Mutating a minibinder against a RidA family protein

The target was a RidA family protein from Pseudomonadota: MTIERIRVKTRSSPVLRHNDTVYLTGQIGEGATVTEQTKSCLARIDALLAEVGTDKRHLLQATIWLADMGDYDAVNEVWDAWVPEGCAPVRSCGEVSVLDPNSRVEIIIIAAMPAA

The starting binder was a 77-residue design: GDDDDDYDDLVTVPFEAEFSDGKLRDVFLVFYKDEKDGTLHFLAAAIEDPDSGQSVIKDLEEAAKVLADANVTLEAR

Modelled complex:
């Protein structure tokens, strides 16, 4: 059993791999609109998954935190375009007080490593 | 606040580029910012392609070659 932590901080690990499962800290994005923030957020997720040798075809679980449920459709438009056909993870989407006051979306990903 | 300590030190540079095939693509360059000296370390380029989907390129030299097609200069490290 192996735990690898990338760029570990005092309070958290941005990326953690336990055996064949990868855990990302919650990702927020940059941009003036929730659409821009979601695209930025998903690009960050793409980069972090690639860093450890996996990708969005191996998603296991996604938790989406919205500052306002009124953004649900705009976020889904970006999300639905991003998720590969047949590769949707288990998903929960809900309204939360996101810690960063300028962030309208935060996405938390668990993914699998590709099969050997 | 304290949420910056809880999040990764990522920097995303979004832009749109026209490639030699005439297509406009959204490009997202993703870097990790080193806490010690502020140096940006390349993690990946995410390039949207409306015909073939999205490409994620983690190798800096490969990303630089692909982006050179759109006259974007990405320094190798």

The site had two parts. The binder's strands lay across a target helix running through K39, S40, A43, R44, D46, A47, L48 and A50. Its acidic N-terminal loop reached a neighboring patch that included target R7, K9, R11, T25, L99 and E106.

All structures and binding outcomes here were predicted by computation, not measured. Each mutant was built from the reference, meaning the best design so far, and compared with it. Mutated positions always belong to the binder.

The first mutant carried D to E at position 3, D to A at position 6 and L to F at position 10, and its predicted affinity turned out lower. In the loop, E3 let go of target L99, while A6 lost the contact with target R11 and the backbone hydrogen bond to target T25. On strand 1, F10 still met target R44 and L48, so the loosened loop may have been the cost.

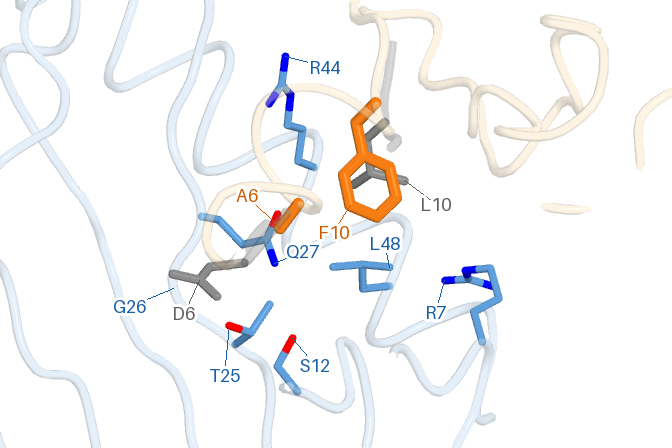
L to F at position 10 and D to A at position 6 near target T25, R44 and L48, with old side chains gray, new ones orange and target residues blue. Throughout, dashed lines are the polar contacts of just the one model drawn; the text counts only contacts that most of the models share.

Following D to N at position 2, T to M at position 12, F to M at position 28 and A to I at position 44, the binder was predicted to bind less tightly. M12 could not supply the hydroxyl that had bonded to target R44. On strand 2, M28 left the patch of target K39, S40 and A43 that the aromatic ring had covered. The binder also settled differently, and its Y7 lost hydrogen bonds to target K9 and E106.

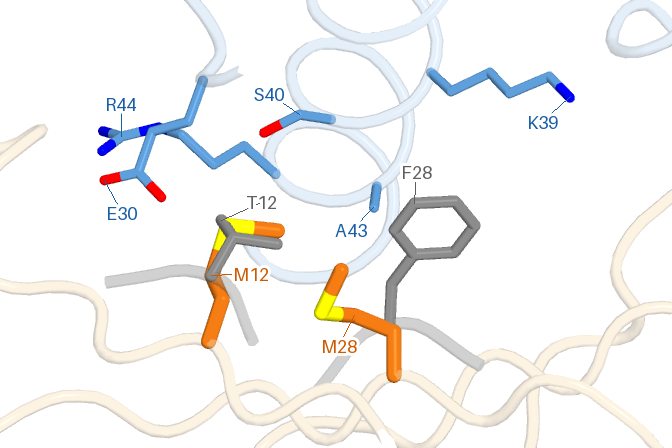
T to M at position 12 and F to M at position 28, with target K39, S40, A43 and R44.

With D to N at position 9, T to D at position 12 and S to G at position 52, predicted recognition of the target improved. N9 gave up a salt bridge to target K9, and position 52 made no lasting contact either way. The likeliest contributor was D12, whose carboxylate formed a salt bridge with target R44 and a hydrogen bond with target S40. This mutant became the reference.

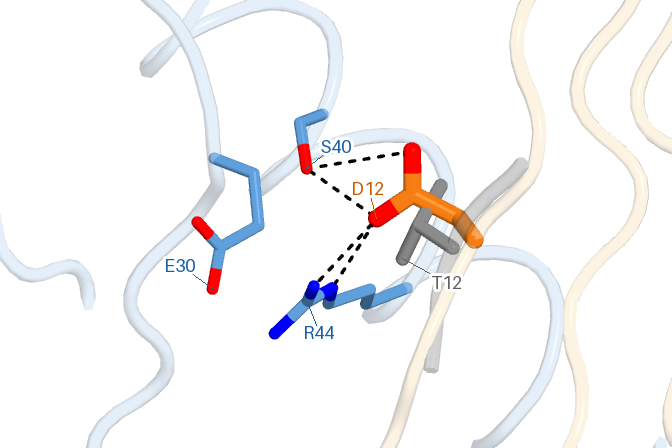
T to D at position 12, with target E30, S40 and R44.

The predicted affinity conferred by V to E at position 11, D to T at position 12 and V to I at position 56 trailed that of the reference. T12 hydrogen-bonded to target E30 and R44 but could not form the salt bridge, which again suggested that charge was useful here. E11 only grazed the target, and I56 lay against target D46 as valine had.

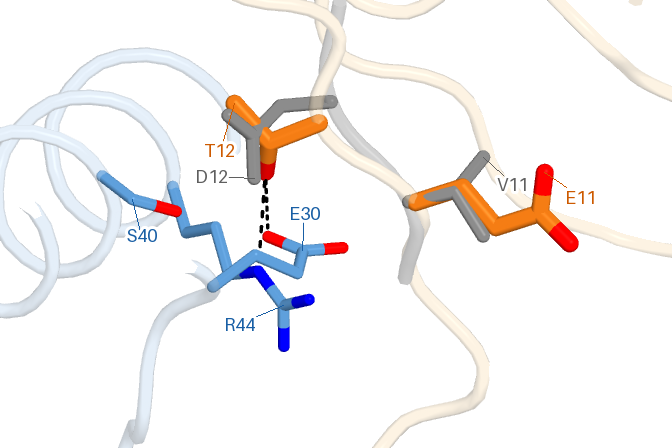
D to T at position 12 and V to E at position 11, with target E30, S40 and R44.

The mutant with D to S at position 8 and L to N at position 10 showed a predicted loss of affinity. S8 traded contact with target P14 for a hydrogen bond to target Q27. N10 kept leucine's neighbors, target R44 and L48, but a polar amide was probably a poorer match for their hydrocarbon surfaces.

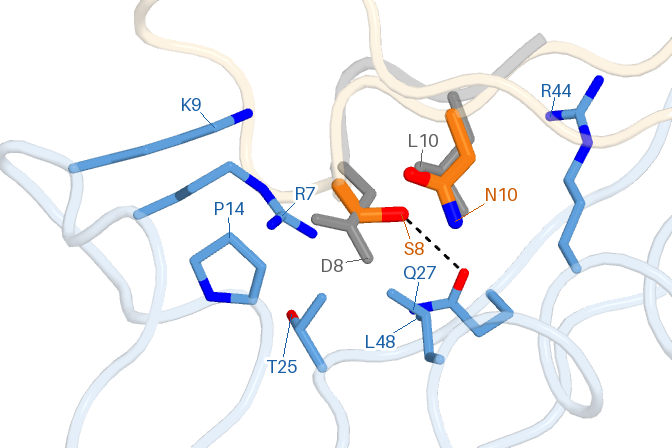
D to S at position 8 and L to N at position 10, with target P14, Q27, R44 and L48.

The binder with D to E at position 26, A to V at position 46, Q to M at position 54 and K to P at position 58 was expected to bind more avidly. On strand 4, M54 spread over target K39, A43 and W82, replacing a side-chain hydrogen bond to target K56 with a backbone one. V46 and P58 stayed against target A43 and A50, respectively. E26 lost the salt bridge to target K39, but binder E48 took it over. More nonpolar burial may have helped, though no mutation was isolated. All four were carried into the new reference.

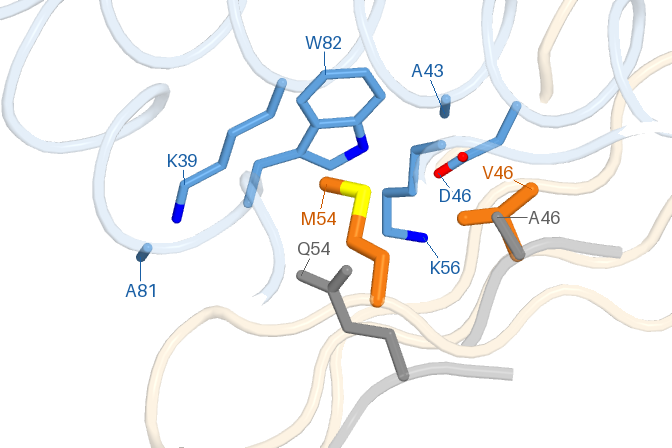
Q to M at position 54 and A to V at position 46, with target K39, A43, K56 and W82.

Predicted affinity after D to V at position 2, E to Q at position 26, L to F at position 43 and M to I at position 54 came out lower. Branched I54 reached only target D46, abandoning methionine's partners, and binder V30 drew away from target A43 and R44. New contacts from V2 to target L99 and from F43 to target L48 apparently did not compensate.

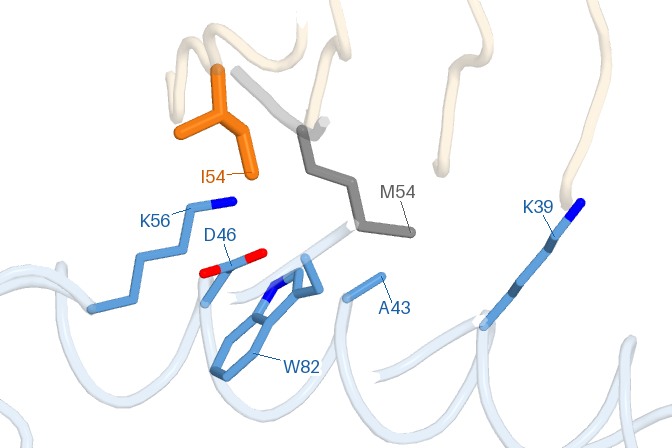
M to I at position 54, with target K39, A43, D46, K56 and W82.

Following D to K at position 2, D to L at position 8, F to L at position 28 and E to D at position 48, the binder was predicted to hold the target less tightly. L8 added contact with target L48 but lost a salt bridge to target R7. The smaller L28 and D48 both fell short of target K39, and binder M54 left it too. Although binder E26 regained its salt bridge, the thinner cover around that lysine may have mattered.

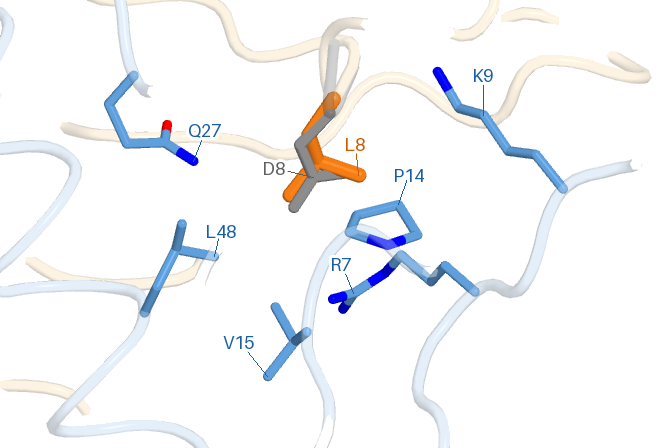
D to L at position 8, with target R7, P14 and L48.

With D to S at position 4, L to V at position 10 and L to I at position 43, predicted recognition continued about unaltered, and the reference stayed. V10 still rested against target R44 and L48, and I43 met target A47 as well as E51. Both swaps preserved aliphatic character, a plausible reason for the tolerance. S4 lost a backbone hydrogen bond to target K9 at no evident net cost.

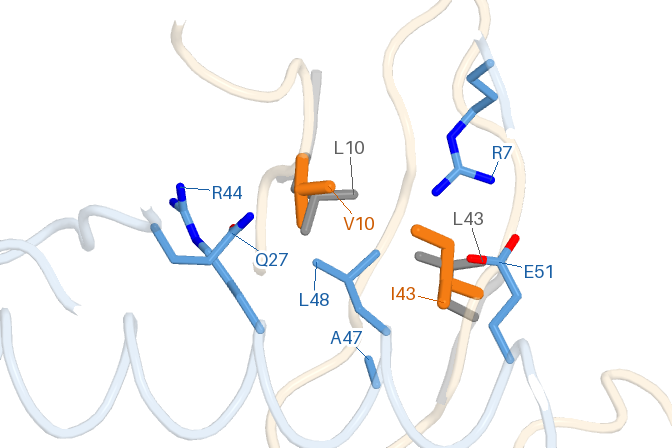
L to V at position 10 and L to I at position 43, with target R44, A47, L48 and E51.

The computed affinity conferred by N to L at position 9, L to Q at position 10, F to D at position 28 and E to D at position 35 fell below the reference's. Q10 added a hydrogen bond to target Q27, and D35 kept a salt bridge to target K9, which L9 no longer touched. D28 retained only target A43 of the ring's partners. Putting polar groups in place of two hydrophobic side chains probably outweighed the new bond.

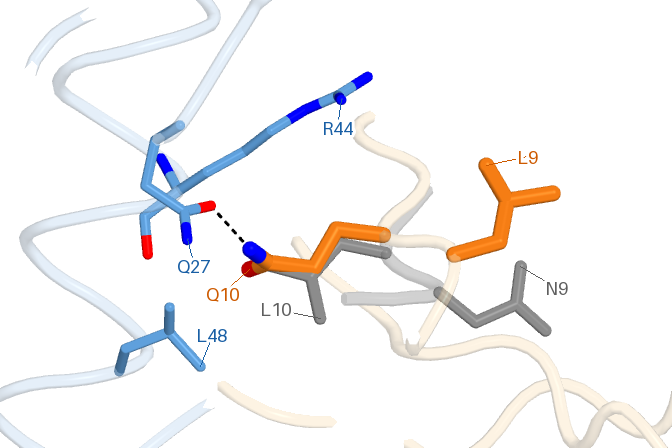
L to Q at position 10 and N to L at position 9, with target Q27, R44 and L48.

The mutant with L to Q at position 10 and Y to W at position 32 gave a predicted drop in affinity. W32 leaned on target R7 as tyrosine had, and Q10 again bonded to target Q27. Binder D6 and Y7, however, both lost target L99. An added hydrogen bond need not pay, since polar groups must shed water to form it.

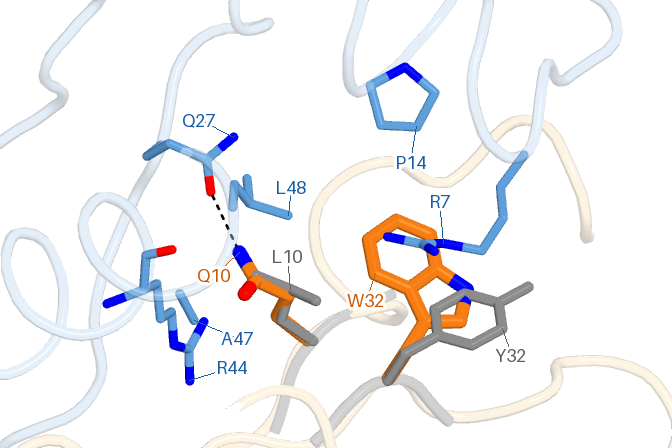
L to Q at position 10 and Y to W at position 32, with target R7, Q27, R44 and L48.

The binder with V to T at position 46, G to S at position 52 and M to A at position 54 was expected to bind about as avidly as the reference, which was kept. T46, similar in shape to valine, stayed on target A43, and the salt bridge to target K39 passed from binder E48 to E26. A54 lost nearly all of methionine's contacts. The contacts did not explain the parity, which cautioned against crediting M54 for the earlier gain.

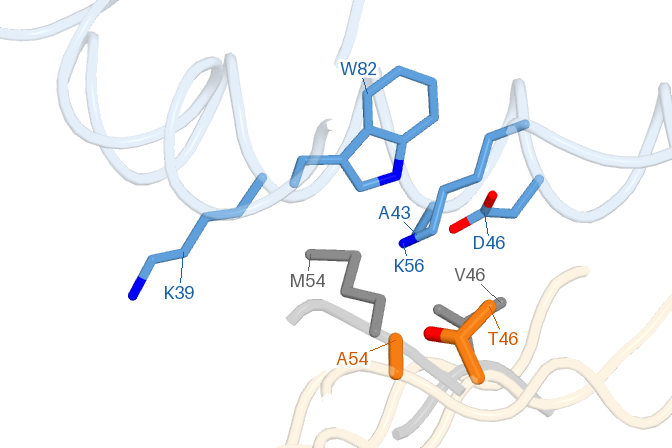
M to A at position 54 and V to T at position 46, with target K39, A43, K56 and W82.

Predicted affinity following Y to D at position 32 and V to H at position 56 turned out far lower. D32 formed a salt bridge with target R7, but binder D8 lost its own, so the pairing merely moved while the aromatic ring disappeared. The bulkier H56 shifted from target D46 to A50, and binder M54 lost target W82. Either mutation could have been responsible.

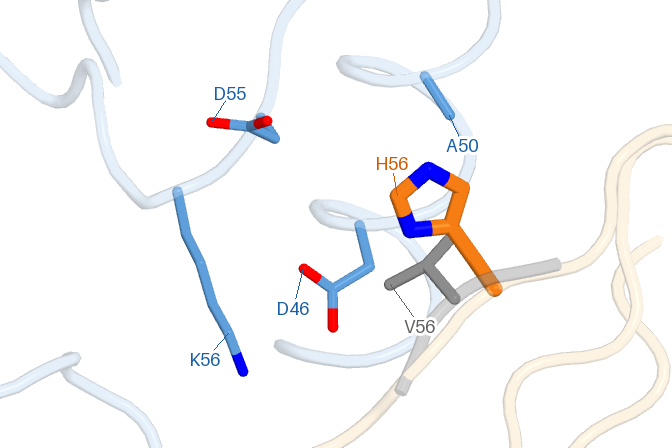
V to H at position 56, with target D46, A50 and K56.

Following D to G at position 8 and G to T at position 53, the binder was predicted to bind more tightly. G8 gave up the salt bridge to target R7, and T53 only brushed target A81, as glycine had. The loop, however, rearranged: binder D5 and N9 gained hydrogen bonds to target K9, and binder Y7 exchanged its bonds to target K9 and E106 for a backbone bond to target Q27. Glycine may have allowed a conformation less accessible with aspartate, serine or leucine. Both mutations entered the reference.

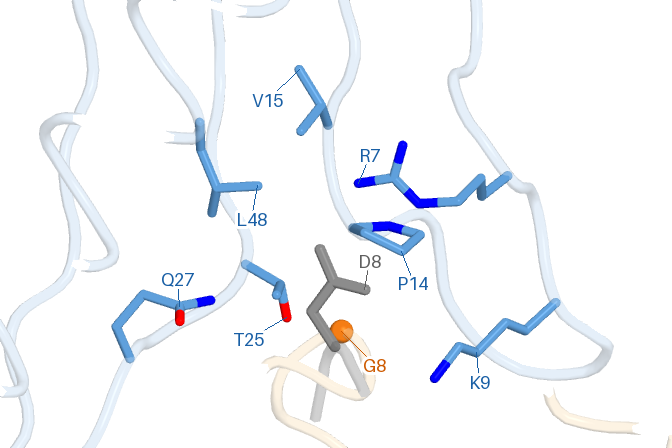
D to G at position 8, with target R7, K9, P14, T25 and Q27.

With F to E at position 28 and E to R at position 35, predicted recognition deteriorated. E28 made no salt bridge with target K39 and touched only target A43, while binder E48 and M54 also left the lysine. R35 lost contact with target K9, possibly through repulsion between like charges.

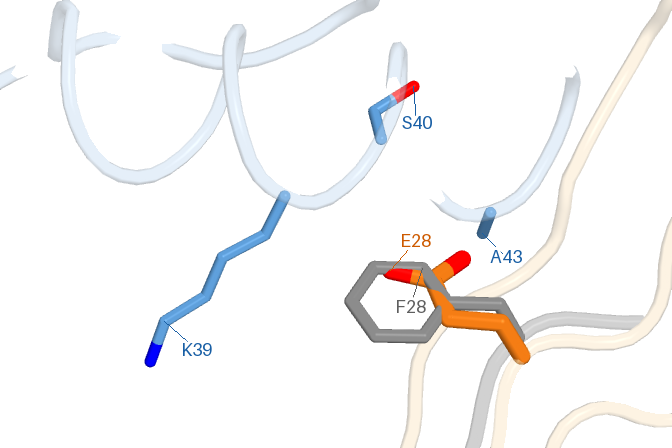
F to E at position 28, with target K39, S40 and A43.

The modelled affinity conferred by Y to K at position 7, F to Y at position 28, G to S at position 52 and M to F at position 54 trailed the reference's. Y28 and F54 preserved the existing helix contacts. K7 gained a salt bridge with target E106 but lost the tyrosine's contacts with target L99 and D100, making position 7 the likeliest source of the decline.

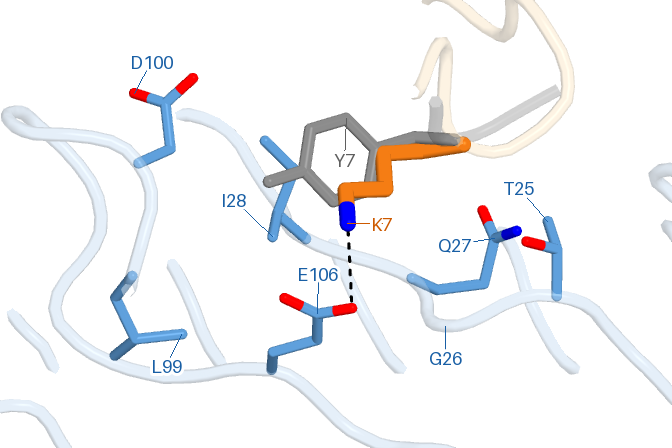
Y to K at position 7, with target Q27, I28, L99, D100 and E106.

The mutant with D to E at position 6, V to L at position 46, E to F at position 48 and V to N at position 56 showed a large predicted loss. E6 added a salt bridge to target R11, and L46 extended to target D46. But F48 lost target K39 entirely, N56 replaced nonpolar contact with a hydrogen bond to the backbone of target D46, and binder M54 lost target K39 and K56. Strands 3 and 4 probably sat less well on the helix.

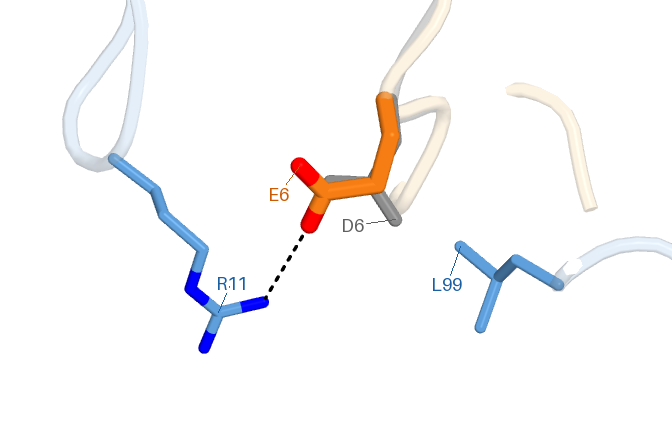
D to E at position 6, with target R11 and L99.

The binder with D to E at position 4, L to D at position 10, Y to D at position 32 and T to I at position 53 was expected to bind far less avidly. D32 bridged to target R7 and K9, yet D10 lost side-chain contact with target R44, and E4 and I53 stood clear of the target. Binder D5 and D6 also lost their backbone hydrogen bonds. New charge pairs seemed a poor substitute for leucine and tyrosine.

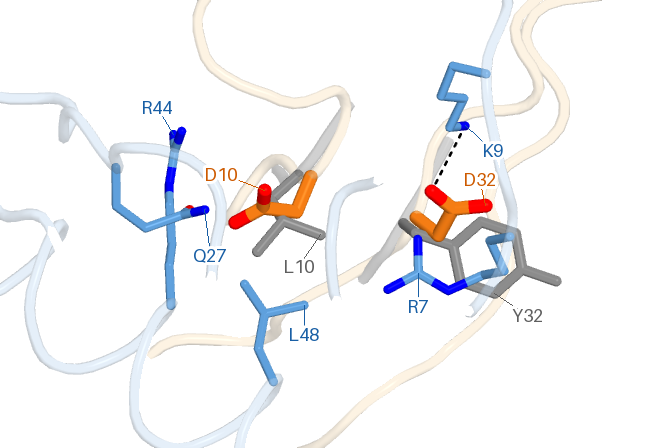
L to D at position 10 and Y to D at position 32, with target R7, K9, R44 and L48.

Predicted affinity after D to N at position 6, L to F at position 10, V to L at position 46 and E to D at position 48 was far lower. N6 kept aspartate's contacts, while F10 spread to target P14 and Q27, and L46 to target D46. D48 lost target K39, binder F28 lost target S40, and binder D5 and N9 lost hydrogen bonds to target K9. The bulkier side chains may have displaced their neighbors.

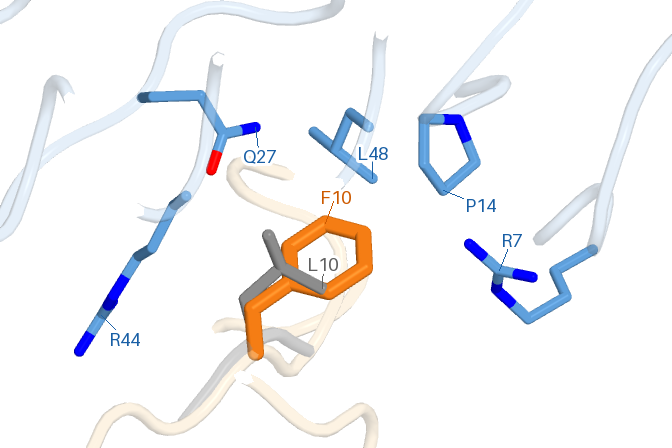
L to F at position 10, with target P14, Q27, R44 and L48.

The best design overall was the reference that acquired G8 and T53, and it also carried N9, D12, E26, V46, G52, M54 and P58. It was predicted to bind far better than the start, with a confidently modelled interface: GDDDDDYGNLVDVPFEAEFSDGKLREVFLVFYKDEKDGTLHFLAAVIEDPDGTMSVIPDLEEAAKVLADANVTLEAR

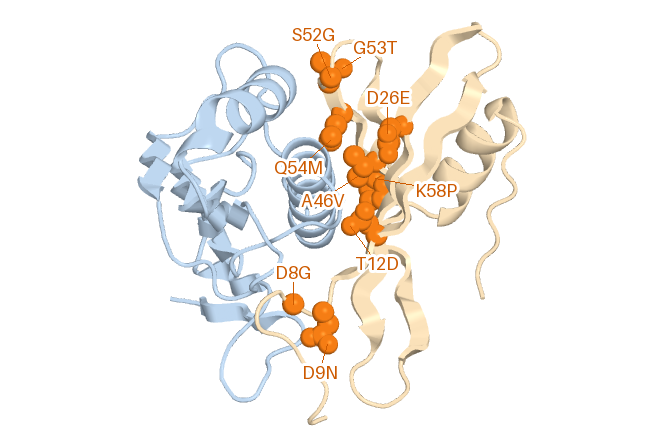
The final complex, with the target pale blue, the binder pale orange and side chains that differ from the start as orange spheres.

The predictions favored a largely hydrophobic face on the target helix, although mutations always came in groups, so each preference is an inference. Position 10 suited leucine or valine against target R44 and L48, and position 28 suited phenylalanine over target K39, S40 and A43. Binder V30 and A44 lay on target A47, with compact side chains favored at position 46 and valine at position 56. Position 54 accepted methionine or alanine. Around this face, the models favored aspartate at position 12 for target S40 and R44, and glutamate at position 48 near target K39.

On the neighboring patch, they favored tyrosine at position 7 against target I28 and L99, tyrosine at position 32 against target R7, and glycine at position 8, with the loop hydrogen-bonded to target K9, T25 and Q27. They disfavored polar or aromatic replacements at position 10, small or acidic ones at position 28, leucine at position 46, and histidine or asparagine at position 56. Above all, the predictions argued against trading a well-seated hydrophobic or aromatic side chain for an extra salt bridge or hydrogen bond.